# Reading a nanobody interface on calsequestrin-2

The nanobody covered a surface of human calsequestrin-2, the calcium-storage protein of heart muscle, where lysine-bearing helices met strands and acidic loops. All structures and binding outcomes here came from computation rather than experiment.

Target sequence: LNFPTYDGKDRVVSLSEKNFKQVLKKYDLLCLYYHEPVSSDKVTQKQFQLKEIVLELVAQVLEHKAIGFVMVDAKKEAKLAKKLGFDEEGSLYILKGDRTIEFDGEFAADVLVEFLLDLIEDPVEIISSKLEVQAFERIEDYIKLIGFFKSEDSEYYKAFEEAAEHFQPYIKFFATFDKGVAKKLSLKMNEVDFYEPFMDEPIAIPNKPYTEEELVEFVKEHQRPTLRRLRPEEMFETWEDDLNGIHIVAFAEKSDPDGYEFLEILKQVARDNTDNPDLSILWIDPDDFPLLVAYWEKTFKIDLFRPQIGVVNVTDADSVWMEIPDDDDLPTAEELEDWIEDVLSGKIN

Starting binder: QVQLQESGGGLVQAGGSLRLSCTTSGFVIDRYAFSWFRQAPGEEREFVGAISWSGRMSDYADSVKGRFTISRDNAKNTFYLQMNSLKTEDTAVYYCAKSRPRWYDDTPSVYDYWGQGTQVTVSS

Co-folded model of the target and the binder:
Amino acid sequence: LNFPTYDGKDRVVSLSEKNFKQVLKKYDLLCLYYHEPVSSDKVTQKQFQLKEIVLELVAQVLEHKAIGFVMVDAKKEAKLAKKLGFDEEGSLYILKGDRTIEFDGEFAADVLVEFLLDLIEDPVEIISSKLEVQAFERIEDYIKLIGFFKSEDSEYYKAFEEAAEHFQPYIKFFATFDKGVAKKLSLKMNEVDFYEPFMDEPIAIPNKPYTEEELVEFVKEHQRPTLRRLRPEEMFETWEDDLNGIHIVAFAEKSDPDGYEFLEILKQVARDNTDNPDLSILWIDPDDFPLLVAYWEKTFKIDLFRPQIGVVNVTDADSVWMEIPDDDDLPTAEELEDWIEDVLSGKIN
Amino acid sequence: QVQLQESGGGLVQAGGSLRLSCTTSGFVIDRYAFSWFRQAPGEEREFVGAISWSGRMSDYADSVKGRFTISRDNAKNTFYLQMNSLKTEDTAVYYCAKSRPRWYDDTPSVYDYWGQGTQVTVSS
């Protein structure tokens, strides 16, 4: 990822009680760094300066977009922060319309640029052709929803669009108004299908037609798939969503032939075990996290660029990894299932 | 169709406790701050307290600070007011309110939807 050199222009505005209403009104999308007070401590000063530079670089790259970039000092503007609901110093908040997003991803320029670009897109992608159906079907590593509606004026489409705004950009929402597309996807009028990552078949959301509330509730209840990809833009939120204090973690580099094959085996395990509510495998592609590779290799004492599966304790990061020798074939789906069963039963921890 | 409905009011002796609930429907509540107000006969509506959209920040009027606690349970579409160490001065109709913007304020104009109110009566 090649970013331009920061040109030195100050694009990030300091927010205060004096200007916040004007600034919030000016932008539909606003990226806000709620920073701790800058102190004489060199570590704290350096961390602030690095994050400020990241924000200024992102603002430069996106200067042609209608996106505002602001900072709020936790000490100087404590009353404003309390009123706005900002309670975690050092955090980044994204304000889109009436929605406040706590950014729980990697604070990196490339991650933020892609995240913000995804947020300025329409929350629902309209599918009207066979090629678009094929493109939709090829998306396998995201939670995605698709609905069939009479038109964009339908109250049921509007509820669907409102639900999509709650999950943008993390979850992909699609709609069609075309009967031919609906037939290809086996969608009935006002029906919404929910696709868990890597599964062969969707779930038809029960009790159509739906309100925004019902759609949002359903999606919230189904956000822990049997196999899910760790993403930089939500990595901390995903990590906090453990099962009984552990994560089952699989490293598979998709661009590497062995990693690709291992991922295909993981998909089969997930498909065969999707009815197990105690199982959620967190797939990490190390190519997604270049800044964290060294830290993880040191912490877990493994090579992240080879197929790996392990169990990690979320409290102390203690971990146990399945042995996959370099000179052997990859484990079979059955061998993975046996290992997973040992983990879930507590035989391995 | 946005709706807010209070419940849990009633008669209680001074020093006692009550828990009010505000059940919501017709919108997804995650985006909004919520507030409790109260109104005694012949008085204007008085700010009691508020809870941020995230549920982690709250603010209270000086008269209730330390005695009242606001919480929210987004999964149940419900907001609560726990009232402890009640005084006769707490006698009022209590209203819950949804903020229009993402922030709260102690003035009623910030709120676009209100419940119908629930009576709390504190006897000596």

Numbering is sequential along each chain, not by an antibody scheme. Each variant was compared with the reference, the best design so far, beginning with the starting binder.

## 1. Positions 27 and 52

With phenylalanine 27 and serine 52 both mutated to asparagine, the binder was predicted to bind about equally well. Position 27, in CDR1, lost its backbone hydrogen bond to target Glu213, and its neighbours also lost contacts. In CDR2, Ser52 had only grazed target Gly85, whereas Asn52 rested against it and hydrogen-bonded to the backbone of target Lys82. Gains and losses may have cancelled, and the reference stayed.

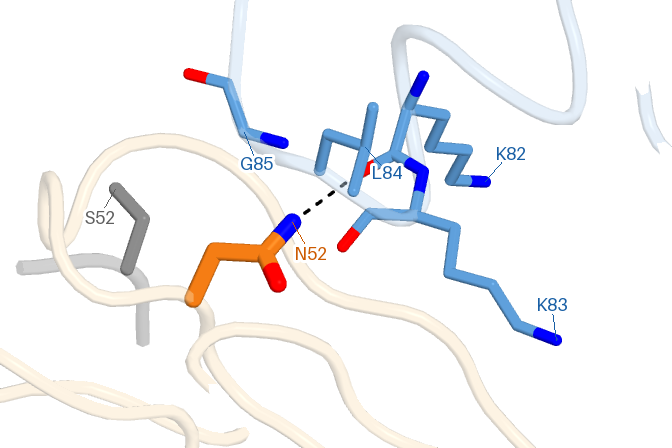
Serine 52 to asparagine, with the old side chain gray, the new one orange, and target Lys82, Lys83, Leu84 and Gly85 blue. Only one of the repeated predictions is pictured each time, with dashes for its possible hydrogen bonds; the text follows the consensus of the predictions, so the two can differ.

## 2. Positions 53, 56 and 103

Mutating tryptophan 53 to asparagine, arginine 56 to lysine and tryptophan 103 to phenylalanine gave a far inferior predicted binder. Trp53 had lain against target Tyr93, Thr100 and Glu102, Arg56 had formed salt bridges with target Asp87 and Glu102, and Trp103 had sat among target Phe20, Leu24 and Leu84. Smaller side chains plausibly filled these sites poorly, but the complex could not be modelled reliably. None of the mutations was kept.

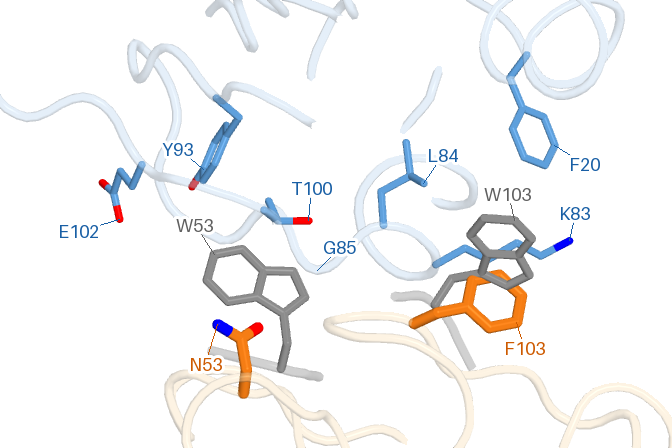
Tryptophan 103 to phenylalanine and tryptophan 53 to asparagine, with target Phe20, Leu84, Tyr93 and Glu102.

## 3. Positions 57, 58 and 104

Together, methionine 57 to threonine, serine 58 to threonine and tyrosine 104 to tryptophan were computed to be affinity-enhancing. Met57 had touched target Lys82, Gly85 and Asp87; Thr57 kept only the lysine contact but added a hydrogen bond to its backbone. Position 58 retained its own backbone bond to that lysine, and Trp104, like the tyrosine, leaned on target Lys82 and Lys83.

The added bond, or a broader ring against the lysines' hydrocarbon stems, may have helped, though neither was isolated. This variant became the reference.

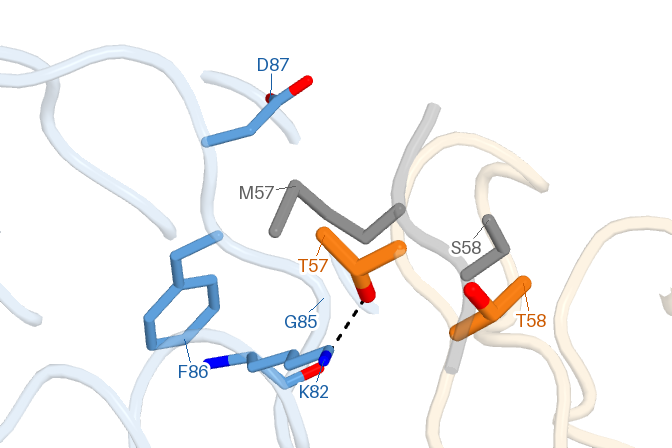
Methionine 57 and serine 58 to threonine, with target Lys82, Gly85, Phe86 and Asp87.

## 4. Positions 32, 57 and 104

The variant combining tyrosine 32 to glutamine, threonine 57 to methionine and tryptophan 104 to tyrosine lost much of its predicted affinity. It removed a ring that had rested on target Asp98 and reversed the previous mutations at 57 and 104. No dependable structure emerged to show which mattered, and the reference stood.

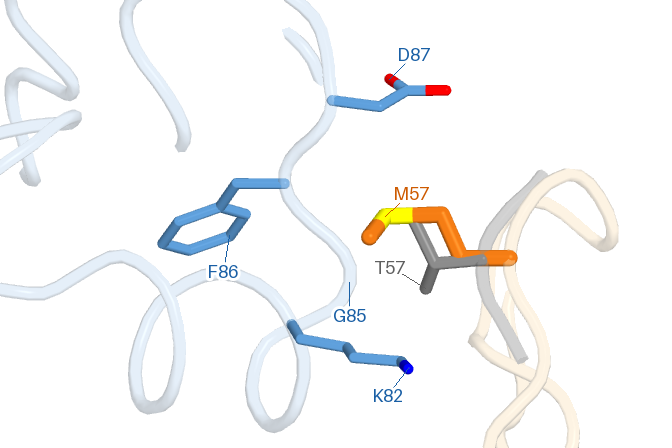
Threonine 57 to methionine, with target Lys82, Gly85, Phe86 and Asp87.

## 5. Positions 54, 57 and 104

Relative to the reference, serine 54 to tyrosine, threonine 57 to methionine and tryptophan 104 to tyrosine greatly weakened the modelled association. Ser54 had just brushed target Gly85, so a bulky ring might have crowded that loop. The binder's placement was uncertain, however, and the reversions confounded the comparison. The variant was dropped.

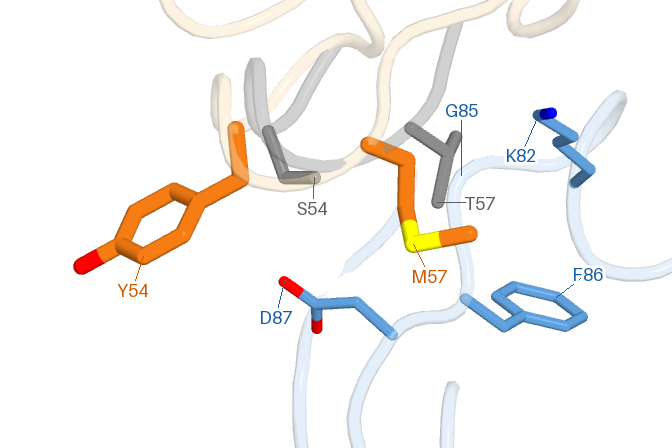
Threonine 57 to methionine and serine 54 to tyrosine, with target Lys82, Gly85, Phe86 and Asp87.

## 6. Positions 32, 57 and 104

After tyrosine 32 to threonine, threonine 57 to methionine and tryptophan 104 to tyrosine, predicted affinity was sharply reduced. Threonine may have been too short to reach target Asp98 as tyrosine had, but no trustworthy complex supported that reading. The reference was retained.

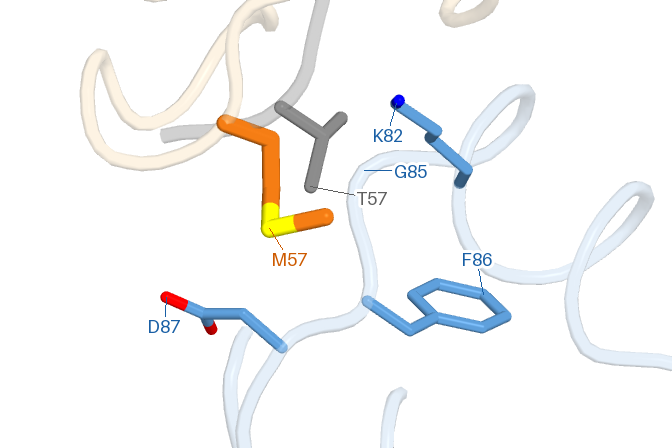
Threonine 57 to methionine, beside target Lys82 and Gly85 through Asp87.

## 7. Positions 56, 57 and 104

With arginine 56 to threonine, threonine 57 to methionine and tryptophan 104 to tyrosine, the binder was expected to bind far worse, and it was set aside. Short, neutral threonine could not reproduce the salt bridges to target Asp87 and Glu102, and no convincing binding mode appeared.

The starting binder had formed an interface with Met57 and Tyr104, so the additional mutations in variants 4 to 7 probably contributed to those large losses.

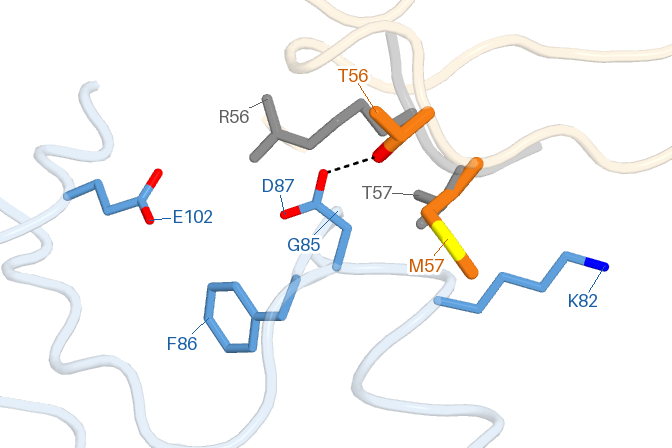
Threonine 57 to methionine and arginine 56 to threonine, with target Lys82, Asp87 and Glu102.

## 8. Position 110

Installing valine 110 to glutamate produced a superior binder in the prediction. Neither side chain touched the target consistently at this stage, so the contacts did not explain the gain. A negative charge in CDR3 may have complemented the target's lysines from a distance. Glu110 was carried forward.

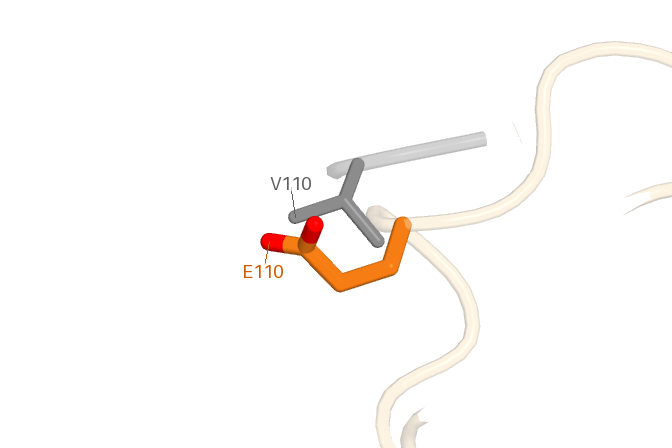
Valine 110 to glutamate, with no target residue close enough to draw.

## 9. Position 54

Serine 54 to histidine was computed to be strongly affinity-reducing. The serine had lightly touched target Gly85 and Glu102, and with histidine the binder could not be placed with confidence. Together with the tyrosine in variant 5, this single mutation suggested there was little room for a ring. Ser54 stayed.

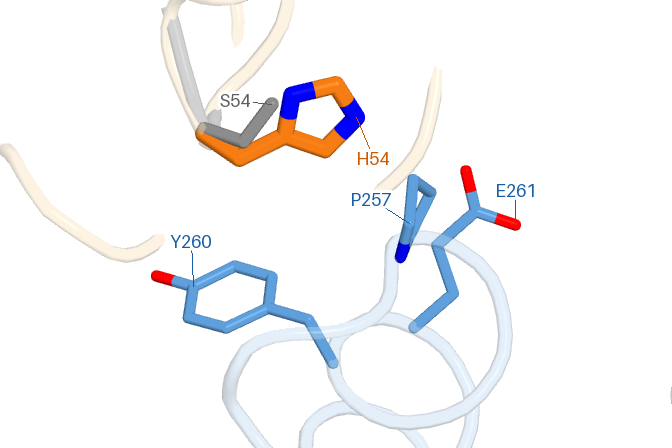
Serine 54 to histidine, with the old binder laid onto the new pose and target Pro257, Tyr260 and Glu261 drawn.

## 10. Position 56

The arginine 56 to histidine variant lost predicted affinity. His56 still lay against target Asp87 and hydrogen-bonded to it, but the salt bridges to target Asp87 and Glu102 were gone. Histidine is shorter and mostly uncharged at neutral pH, so this acidic pair probably favored arginine's reach and charge. Arg56 remained.

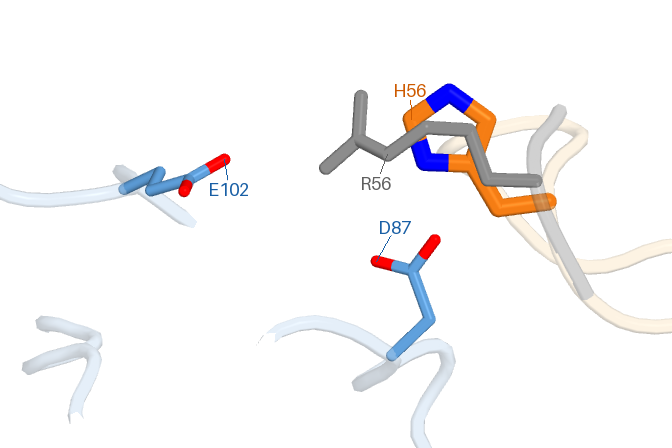
Arginine 56 to histidine, with target Asp87 and Glu102.

## 11. Position 101

Compared with the reference, proline 101 to tyrosine strengthened the modelled association. Proline had made no lasting contact, whereas tyrosine settled against target Lys25. Binder Trp103 also reached that lysine, and binder Arg102 gained hydrogen bonds to target Thr100 and the backbone of target Arg99. A better-seated CDR3 apparently outweighed the loss of CDR1 contacts with target Glu212 and Glu213. This became the reference.

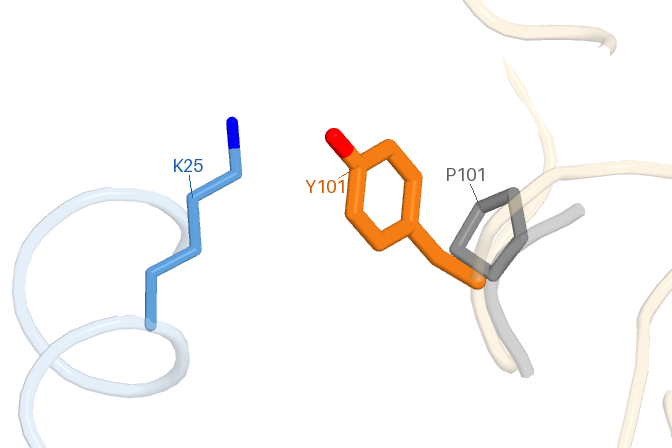
Proline 101 to tyrosine, with target Lys25.

## 12. Positions 57, 103 and 104

After threonine 57 to asparagine, tryptophan 103 to asparagine and tryptophan 104 to glutamate, computed affinity was greatly reduced. Thr57 had engaged target Lys82, while the tryptophans had covered the target's hydrophobic patch and adjoining lysines. Smaller polar groups would likely cover that surface poorly, although the model was too uncertain to confirm it. The variant was discarded.

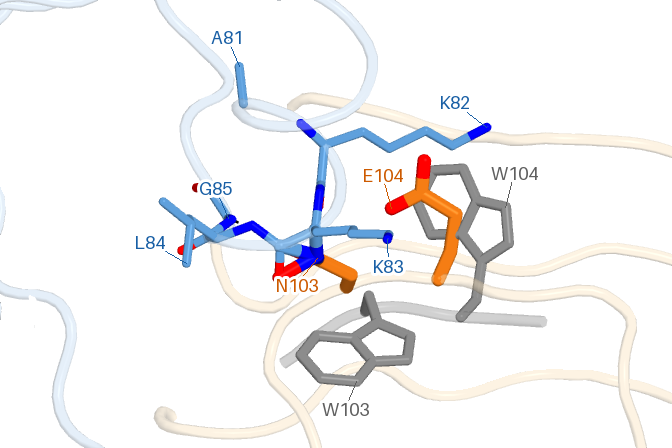
Tryptophan 103 to asparagine and tryptophan 104 to glutamate, with the old binder laid onto the new pose beside target Ala81 through Gly85.

## 13. Positions 56, 57 and 103

With arginine 56 to lysine, threonine 57 to tyrosine and tryptophan 103 to valine, the binder was predicted to bind far worse. Lysine kept the charge that had faced target Asp87, but tyrosine added bulk near target Lys82, and valine removed the ring beside target Phe20. Without a reliable structure the cause remained open, and the reference held.

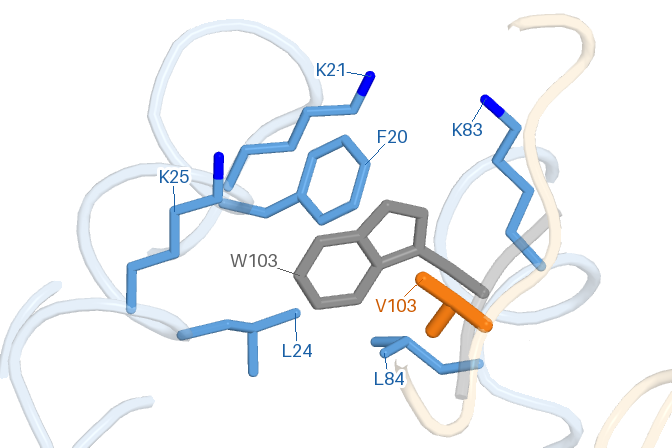
Tryptophan 103 to valine, with target Phe20, Leu24, Lys83 and Leu84.

## 14. Position 103

Installed alone, tryptophan 103 to phenylalanine gave a roughly equivalent predicted binder. The smaller ring still contacted target Phe20, Lys21, Leu24, Lys83 and Leu84, although both it and binder Tyr101 lost touch with target Lys25. This hinted that variant 2 had suffered mainly from its other mutations, albeit in a different background. Trp103 was retained.

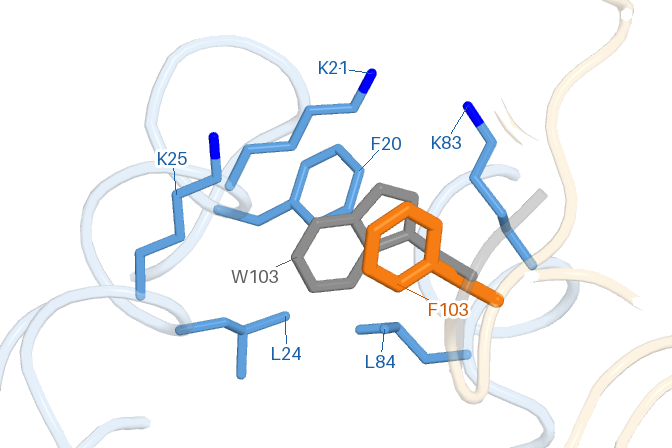
Tryptophan 103 to phenylalanine, with target Phe20, Leu24, Lys25 and Leu84.

## What the predictions favored

Variant 11 was the best overall, with far better predicted binding than the start. It carried Thr57, Thr58, Tyr101, Trp104 and Glu110. In its confidently modelled complex, Glu110 formed a salt bridge with target Lys21.

Final binder: QVQLQESGGGLVQAGGSLRLSCTTSGFVIDRYAFSWFRQAPGEEREFVGAISWSGRTTDYADSVKGRFTISRDNAKNTFYLQMNSLKTEDTAVYYCAKSRYRWWDDTPSEYDYWGQGTQVTVSS

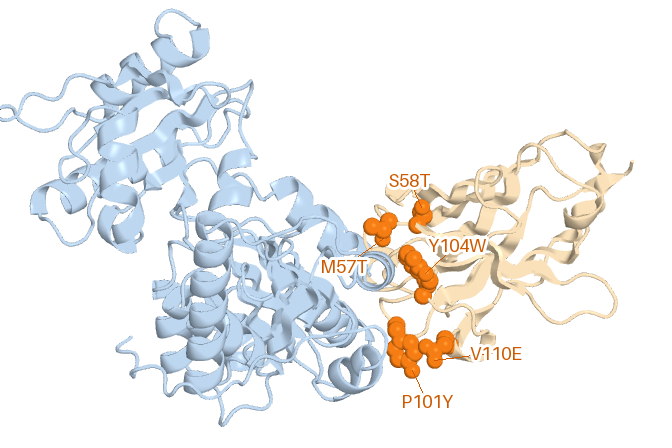
The final complex, with the target pale blue, the binder pale orange and side chains differing from the start as orange spheres.

CDR2 and CDR3 carried most of the interface. In CDR3, the predictions favored an aromatic ring at 103 on the target's hydrophobic patch, Tyr101 and Trp104 against its lysines, and glutamate at 110. In CDR2, they favored a small residue at 54 and arginine at 56, facing the target's acidic pair. Thr57, Thr58 and Trp104 were supported only as a group, while Tyr32 and Trp53 made contacts but were never mutated alone.

The predictions argued against rings at 54 and loss of charge at 56 and, less directly, against non-aromatic replacements at 32, 53, 103 and 104.